The binder covers an exposed strand on a flavin reductase like domain-containing protein from Mycobacteriales, along with the loops and hydrophobic side chains beside it. This 90-residue minibinder pairs its second strand with the target's strand, backbone to backbone, and rests its second helix on the neighbouring surface.

Target sequence: MNLVDTSDLEGALRRVYGQIPSGVLALGASVSGQLVGMAVSSFSTVSLDPPLLAVNIRNESTTWPHLAKSERIGISLLAHHQGEAGRQLSGPDLGTRFTNIEHVVDNSGAVFLTDALLWMDATHYDSLEAGDHTIHLLRLERTAEAEIGSPLVFHRSRFTVVVEE

Starting binder: MDFVDEIFEEIRRELEELKGSDKKIFTVTIILKTRKKKDDGSETENTYYIFLFVDKDISASELKRRLERILKFIIGDENEVVTFFKVVVQ

Backbone model:
Amino acid sequence: MNLVDTSDLEGALRRVYGQIPSGVLALGASVSGQLVGMAVSSFSTVSLDPPLLAVNIRNESTTWPHLAKSERIGISLLAHHQGEAGRQLSGPDLGTRFTNIEHVVDNSGAVFLTDALLWMDATHYDSLEAGDHTIHLLRLERTAEAEIGSPLVFHRSRFTVVVEE
Amino acid sequence: MDFVDEIFEEIRRELEELKGSDKKIFTVTIILKTRKKKDDGSETENTYYIFLFVDKDISASELKRRLERILKFIIGDENEVVTFFKVVVQ
């Protein structure tokens, strides 16, 4: 074990954070008839009562301000085969993020990806500034689970899978 | 779920009409309207727009399996009834 001060990492902190594996969420909404979405790998479950999920959004995000206009946000936990969708939802062109991605839009404007492991819709609950990010607490309103499947994992800046024994 | 079979047959009919096309993958849009009765006796209406990409040569069994999976998780409640659907294949 060789502990190094974070001040001495010289920009390597993102790589250090990458050692922490995460799931991948697709957040989506239809806002004024336009599909808006983004992939998020920095998130956590927070509370059972009320049911809360935290997503950590970079303050410079150009997508989140549009997504936040929606009262309801659709949330899809990506399955292992959905790495391409995850990459595309993180892409630079907001207008093509949903091209060739199978999805469902409900009448609240929430958007879901069809082959995910878990679907949730959520409303805005609260937020907390946290350095160069904001923690957005989302109240979960409805959930559905897939019967089978394995999660997409984000680790060391790459998509991978879970091996189960 | 009888409506799954109806949607399935409509998609198959539309795909058969497009077999002469040069396209290998078709966009299937399903507009689905439901009515759900709550415990307090009130009713809510839901509208879902489902966007799929279907291979021209998809097998009947695979298409039906995908529809069942999608529709089961959209409409898993026994108190939710499909009142309208429309299929568009492009």
């Amino acid at each position: 074990m060789n502990l190094v001060d974070t001040s001495d990492l010289e920009g390597a902190l993102r790589r250090v954070y990458g050692q922490i594996p995460s799931g991948v969420l697709a957040l989506g909404a239809s806002v004024s008839g336009q599909l808006v979405g983004m992939a998020v790998s920095s998130f956590s479950t927070v509370s059972l009562d009320p049911p809360l999920l935290a997503v950590n959004i970079r303050n410079e995000s150009t997508t989140w301000p549009h997504l936040a206009k929606s009262e309801r946000i659709g949330i899809s936990l990506l399955a292992h085969h959905q790495g391409e969708a995850g990459r595309q939802l993180s892409g630079p062109d907001l207008g093509t993020r949903f091209t060739n991605i199978e999805h469902v839009v409900d009448n609240s404007g929430a958007v879901f990806l069809t082959d995910a492991l878990l679907w949730m819709d959520a409303t805005h609950y609260d937020s907390l500034e946290a350095g160069d990010h904001t923690i957005h607490l989302l109240r979960l309103e409805r959930t559905a689970e897939a019967e089978i499947g394995s999660p997409l994992v984000f680790h060391r800046s790459r998509f991978t899978v879970v091996v189960e024994e | 779920m009888d409506f799954v079979d109806e949607i399935f047959e409509e998609i198959r009919r539309e795909l058969e009409e497009l077999k002469g096309s040069d396209k290998k993958i078709f966009t299937v849009t399903i507009i689905l309207k439901t009515r759900k009765k709550k415990d307090d006796g009130s009713e809510t209406e839901n509208t879902y727009y489902i966007f799929l990409f279907v291979d021209k040569d998809i097998s009947a069994s695979e298409l039906k399996r995908r529809l069942e999976r999608i529709l089961k998780f959209i409409i898993g409640d026994e108190n939710e009834v499909v009142t309208f659907f429309k299929v568009v294949v492009q």

All structures and binding effects here are computed, with nothing measured. Each mutant is built on the baseline, meaning the best design so far. Target residues are labelled as such, and all others belong to the binder.

## Position 49

The first swap is phenylalanine in place of Tyr49, a second-strand residue whose backbone pairs with target Val105. Against the starting design, predicted binding is far weaker. The backbone hydrogen bond survives, so the contacts don't explain why losing the hydroxyl costs so much.

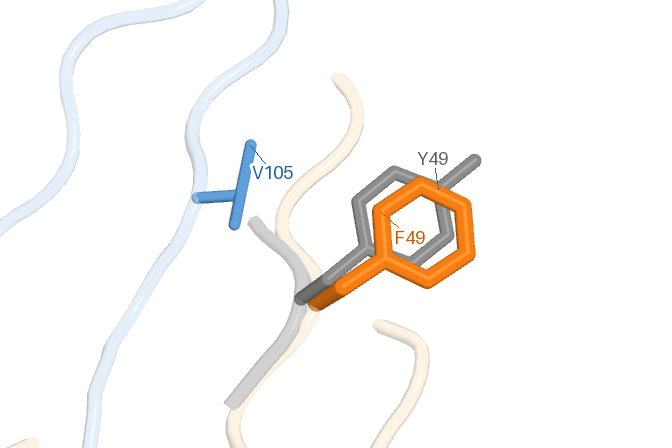
Phenylalanine in place of Tyr49 beside target Val105, with the old side chain gray, the new one orange and target residues blue. Each close-up shows one of several predicted models, with close polar atoms joined by dashes; the discussion ignores those that don't recur across predictions.

## Positions 48, 50, 51 and 52

This mutant has leucine in place of Tyr48, valine in place of Ile50, and methionine in place of both Phe51 and Leu52. Together, the original side chains cover target Glu102 through Asp106. The result is a predicted affinity loss.

Leu48 and Val50 keep their partners, but Met51 loses target Val105 and Met52 only grazes target Glu102. Thr47 and Phe53 each lose a hydrogen bond too, suggesting that the whole strand sits less snugly.

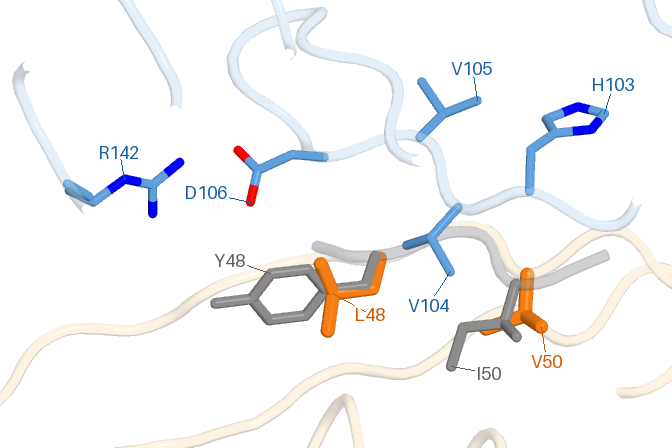
Leucine in place of Tyr48 and valine in place of Ile50, with target His103 through Asp106 and Arg142.

## Position 69

Tryptophan goes in place of Arg69, a helix residue that brushes target Asp115, Ala116, Ala146 and Ile148. Modelled association seems to deteriorate sharply. The indole does lie against target Trp119 and Ala146, but that may not repay removing a positive charge near target Asp115.

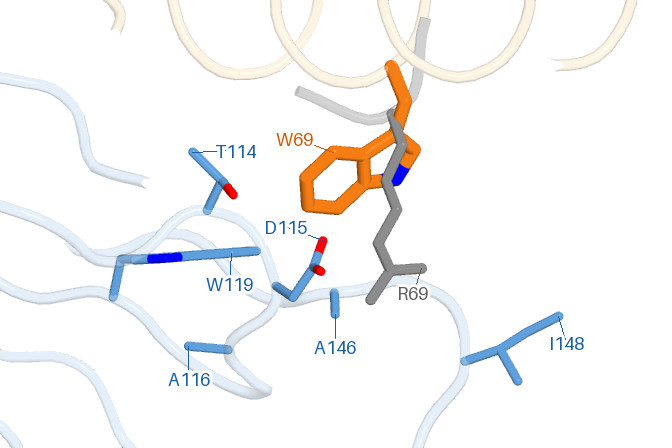
Tryptophan in place of Arg69, among target Asp115, Trp119, Ala146 and their neighbours.

## Positions 46, 48, 51 and 69

The swaps are valine in place of Asn46, arginine in place of Tyr48, proline in place of Phe51 and glutamate in place of Arg69. Asn46 and Arg69 make only glancing contacts, while Tyr48 covers target Val104 and Asp106, and Phe51 pairs with target His103.

Compared with the baseline, computed binding is much weaker, and no reliable bound structure emerges. Proline is one suspect, since it lacks the backbone NH used in strand pairing.

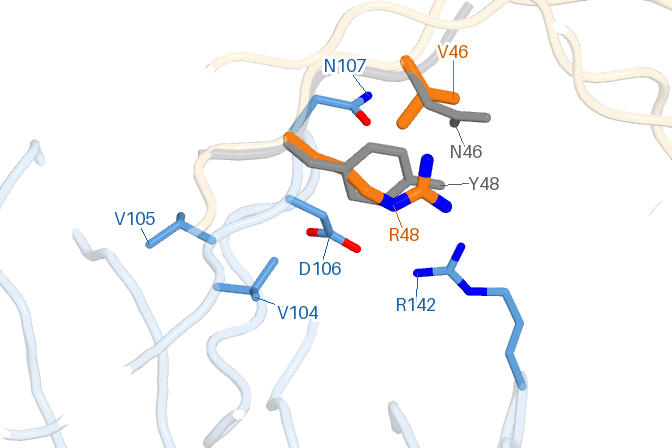
Arginine in place of Tyr48 and valine in place of Asn46, overlaid on the baseline pose near target Val104 through Asn107.

## Position 66

Lysine goes in place of Arg66, which forms a salt bridge from the helix to target Glu102. This gives a predicted affinity gain, and Lys66 joins the baseline. The salt bridge remains, so perhaps lysine's compact charged tip simply suits the geometry better.

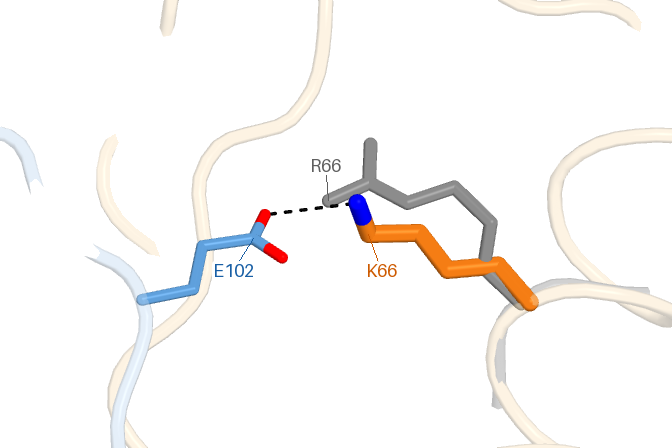
Lysine in place of Arg66, with target Glu102.

## Positions 47, 51, 66 and 73

Here we have serine in place of Thr47, histidine in place of Phe51, arginine in place of Lys66 and proline in place of Phe73. The first three originals bond to target Asn107, His103 and Glu102 respectively. Phe73, in this baseline, touches target Val104, Phe112 and Trp119.

Predicted association deteriorates badly, leaving the binder's placement uncertain. Proline may disrupt the helix, and arginine reverses a helpful swap, but their shares can't be separated.

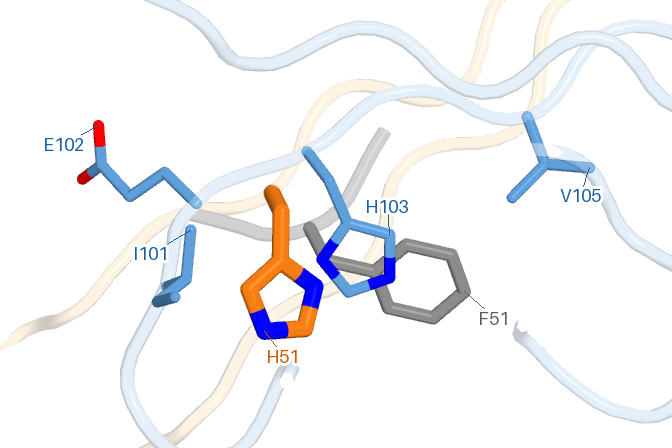
Histidine in place of Phe51, superimposed on the baseline pose by target Ile101, Glu102, His103 and Val105.

## Positions 22, 34, 50 and 73

This mutant carries glycine in place of Asp22, serine in place of Thr34, valine in place of Ile50 and methionine in place of Phe73. Asp22 and Thr34 have no lasting target contact. Ile50 and Phe73 both meet target Val104, and Phe73 also reaches target Phe112 and Trp119.

Against the baseline, predicted binding is stronger, so all four swaps carry forward. Val50 still touches target Val104, and Met73 rests on target Trp119. Flexible methionine may fit that ring more comfortably, though no swap here is tested alone.

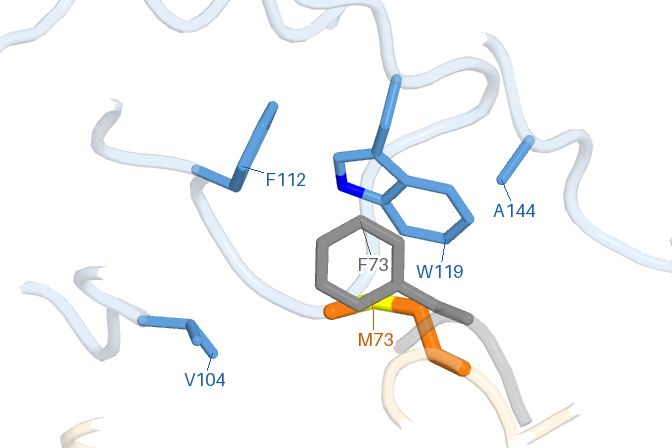
Methionine in place of Phe73, with target Val104, Phe112, Trp119 and Ala144.

## Position 81

Isoleucine goes in place of Val81, a third-strand residue without a regular target partner. The predicted affinity loss is large, and the complex has no dependable arrangement. Interface contacts offer no explanation, though the extra carbon might disturb the binder's own packing.

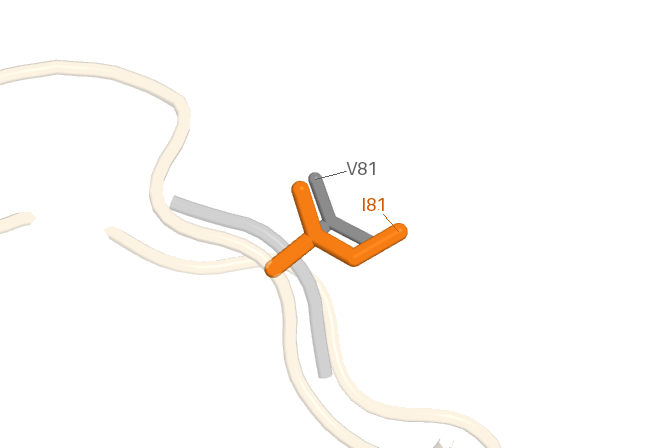
Isoleucine in place of Val81, laid onto the baseline pose.

## Positions 45, 51, 52 and 70

The swaps are lysine in place of Glu45, asparagine in place of Phe51, and phenylalanine in place of both Leu52 and Ile70. In order, the originals touch target Asn107 (lightly), His103, Glu102 and Thr114. Modelled association seems to worsen.

Yet Asn51 adds a hydrogen bond to target His103, Phe70 reaches target Glu102, and Met73 picks up target Val104 and Thr114. These additions may not compensate for losing the ring at 51.

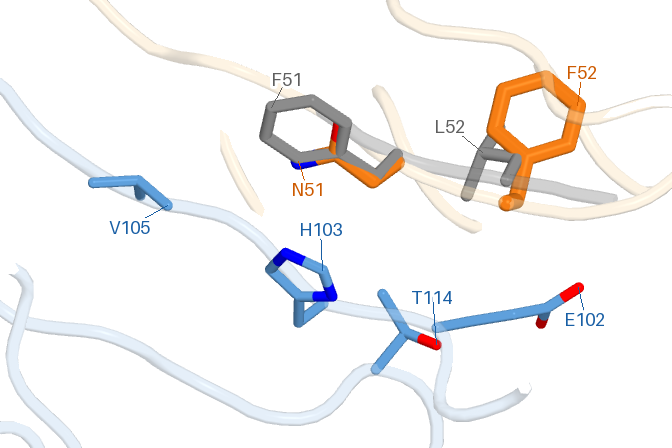
Asparagine in place of Phe51 and phenylalanine in place of Leu52, with target Glu102, His103, Val105 and Thr114.

## Position 70

Asparagine goes in place of Ile70, which sits against target Thr114. Relative to the baseline, computed binding is far weaker, with no trustworthy docked position. A polar amide is probably a poor substitute for hydrophobic packing where the helix meets the target.

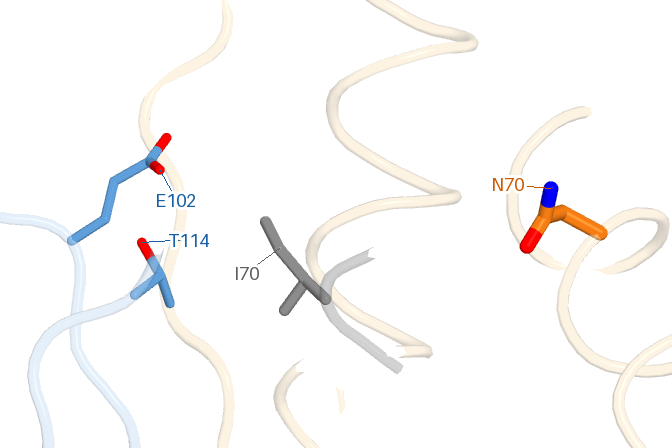
Asparagine in place of Ile70, overlaid on the baseline pose beside target Glu102 and Thr114.

## Positions 45, 46, 69 and 74

This mutant has leucine in place of Glu45, threonine in place of Asn46, and tyrosine in place of both Arg69 and Ile74. The first two originals skim target Asn107, Arg69 now forms a salt bridge with target Asp115, and Ile74 contacts target Val104. Predicted affinity drops steeply.

Tyr74 gains target Phe112 and a hydrogen bond to target Trp119. However, the salt bridge disappears, as does one hydrogen bond from Thr47 to target Asn107, and those losses plausibly dominate.

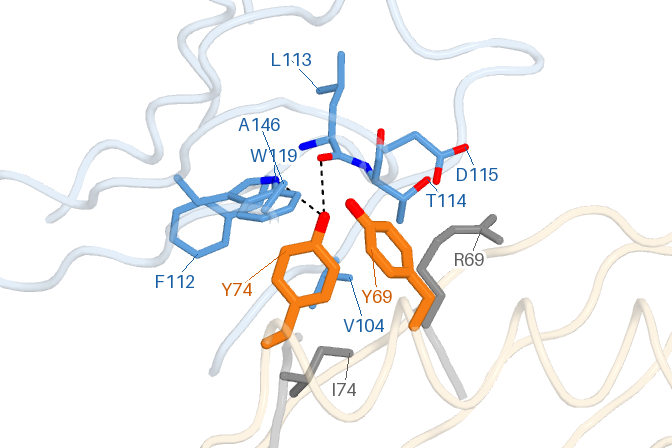
Tyrosine in place of Ile74 and Arg69, near target Val104, Phe112, Asp115 and Trp119.

## Positions 53, 66, 69 and 70

The swaps are leucine in place of Phe53, tyrosine in place of Lys66, glutamine in place of Arg69 and valine in place of Ile70. Phe53 covers target Asn100 through Glu102, while the helix residues engage target Glu102, Asp115 and Thr114.

Computed association seems to deteriorate severely, and no binding mode is convincing. Removing both of these helix salt bridges at once is a likely contributor.

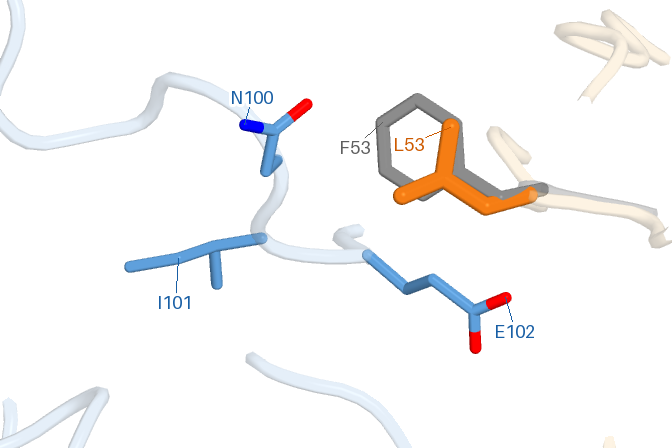
Leucine in place of Phe53, set on the baseline pose with target Asn100, Ile101 and Glu102.

## Positions 45, 51, 52 and 53

Here we have glycine in place of Glu45, glutamate in place of Phe51, asparagine in place of Leu52 and leucine in place of Phe53. Glu45 grazes target Asn107, and the others cover target Asn100 through His103. Versus the baseline, predicted binding is much weaker.

Gly45 and Glu51 add hydrogen bonds to target Asn107 and His103, but Asn52 hardly reaches target Glu102 and Leu53 misses target Ile101. Hydrophobic coverage appears to be worth more here than extra polar bonds.

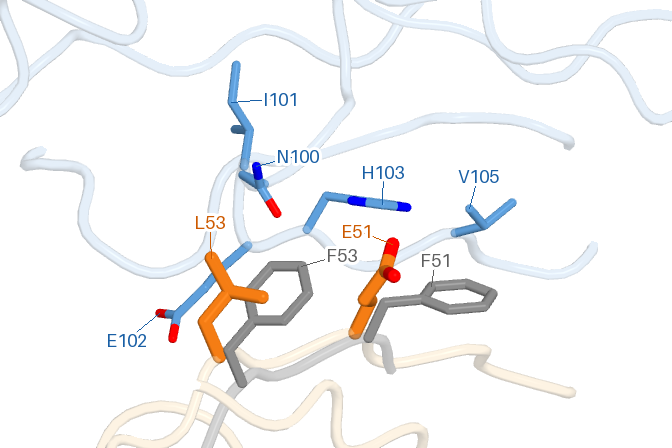
Leucine in place of Phe53 and glutamate in place of Phe51, with target Asn100 through His103 and Val105.

## Positions 45, 47, 51 and 53

This mutant carries alanine in place of Glu45, arginine in place of Thr47, and tyrosine in place of both Phe51 and Phe53. The first two originals lie by target Asn107, and the rings span target Asn100 through His103.

A large affinity loss is predicted, without a well-defined complex. The added hydroxyls or the long arginine could be hard to accommodate, but the cause is unresolved.

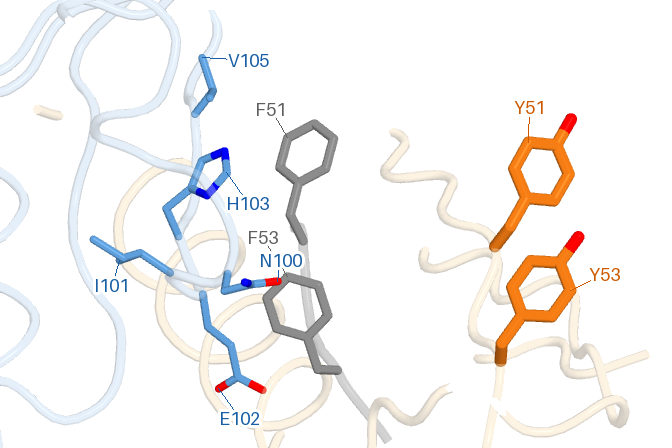
Tyrosine in place of Phe51 and Phe53, superimposed on the baseline pose along target Asn100 through His103 and Val105.

## Position 45

Aspartate goes in place of Glu45, which only just reaches target Asn107. Modelled association seems to hold, and the baseline keeps Glu45. Aspartate preserves both the charge and the faint contact, which probably explains the tie.

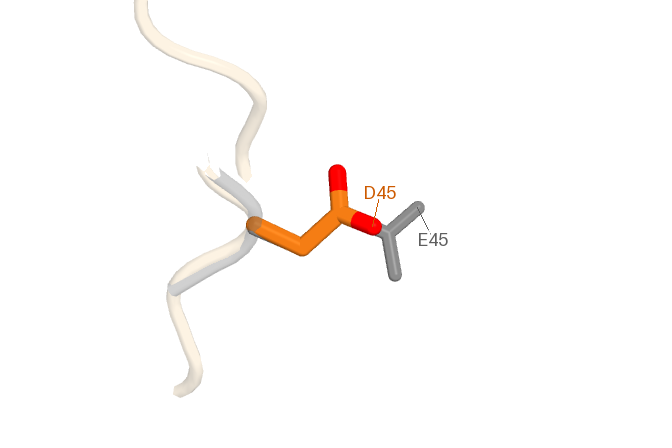
Aspartate in place of Glu45.

## Position 37

Arginine goes in place of Lys37, a first-strand residue with no persistent target contact. Against the baseline, predicted binding is far weaker, and the binder can't be placed reliably. The charge is unchanged, and the contacts don't account for the result.

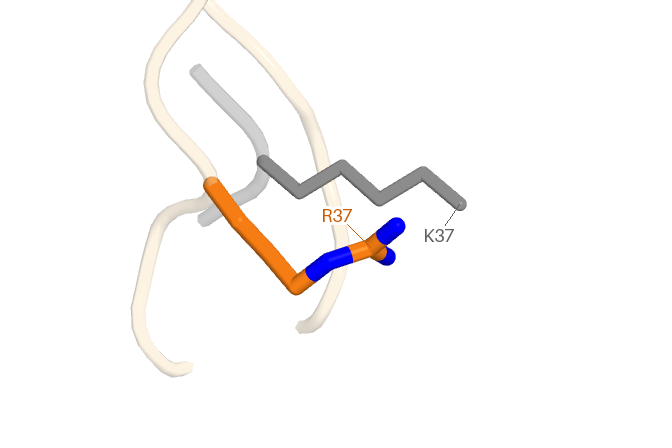
Arginine in place of Lys37, overlaid on the baseline pose.

## The resulting design

The best design overall has lysine in place of Arg66, glycine in place of Asp22, serine in place of Thr34, valine in place of Ile50 and methionine in place of Phe73. It is predicted to bind better than the starting design, and its interface is modelled with confidence.

Final binder: MDFVDEIFEEIRRELEELKGSGKKIFTVTIILKSRKKKDDGSETENTYYVFLFVDKDISASELKRKLERILKMIIGDENEVVTFFKVVVQ

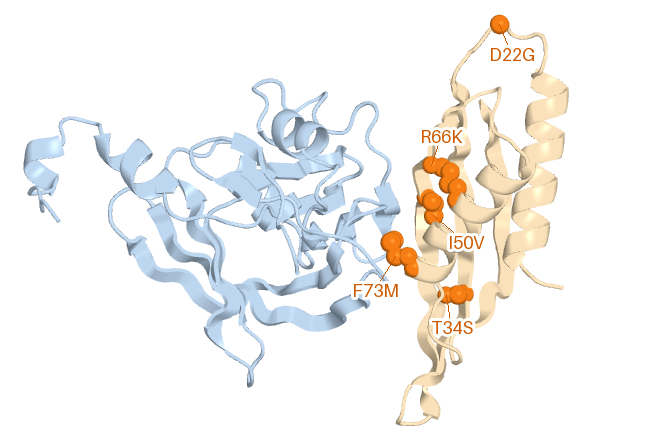
The whole final complex, with the target pale blue, the binder pale orange and side chains that differ from the start as orange spheres.

## What this target wants

The predictions favor a strand whose backbone at 47, 49 and 51 pairs with target Asn107, Val105 and His103. Along it, they favor tyrosine at 49 and aromatic or aliphatic side chains nearby: Tyr48 and Val50 over target Val104, Phe51 on target His103, and Leu52 and Phe53 against the target loop ending at Glu102. Apart from Tyr49, these preferences rest on combined swaps.

On the helix, they favor positive charges facing the target's acids, with lysine at 66 for target Glu102 and arginine at 69 for target Asp115. Hydrophobic Ile70, Met73 and Ile74 complete the interface against target Thr114, Trp119 and Val104.

They disfavor proline in the contacting strand or helix, polar replacements at 51, 52 or 70, and losing the charge at 69. Extra contacts don't guarantee a predicted gain, and even conservative swaps outside the interface, as at 37 and 81, can be costly.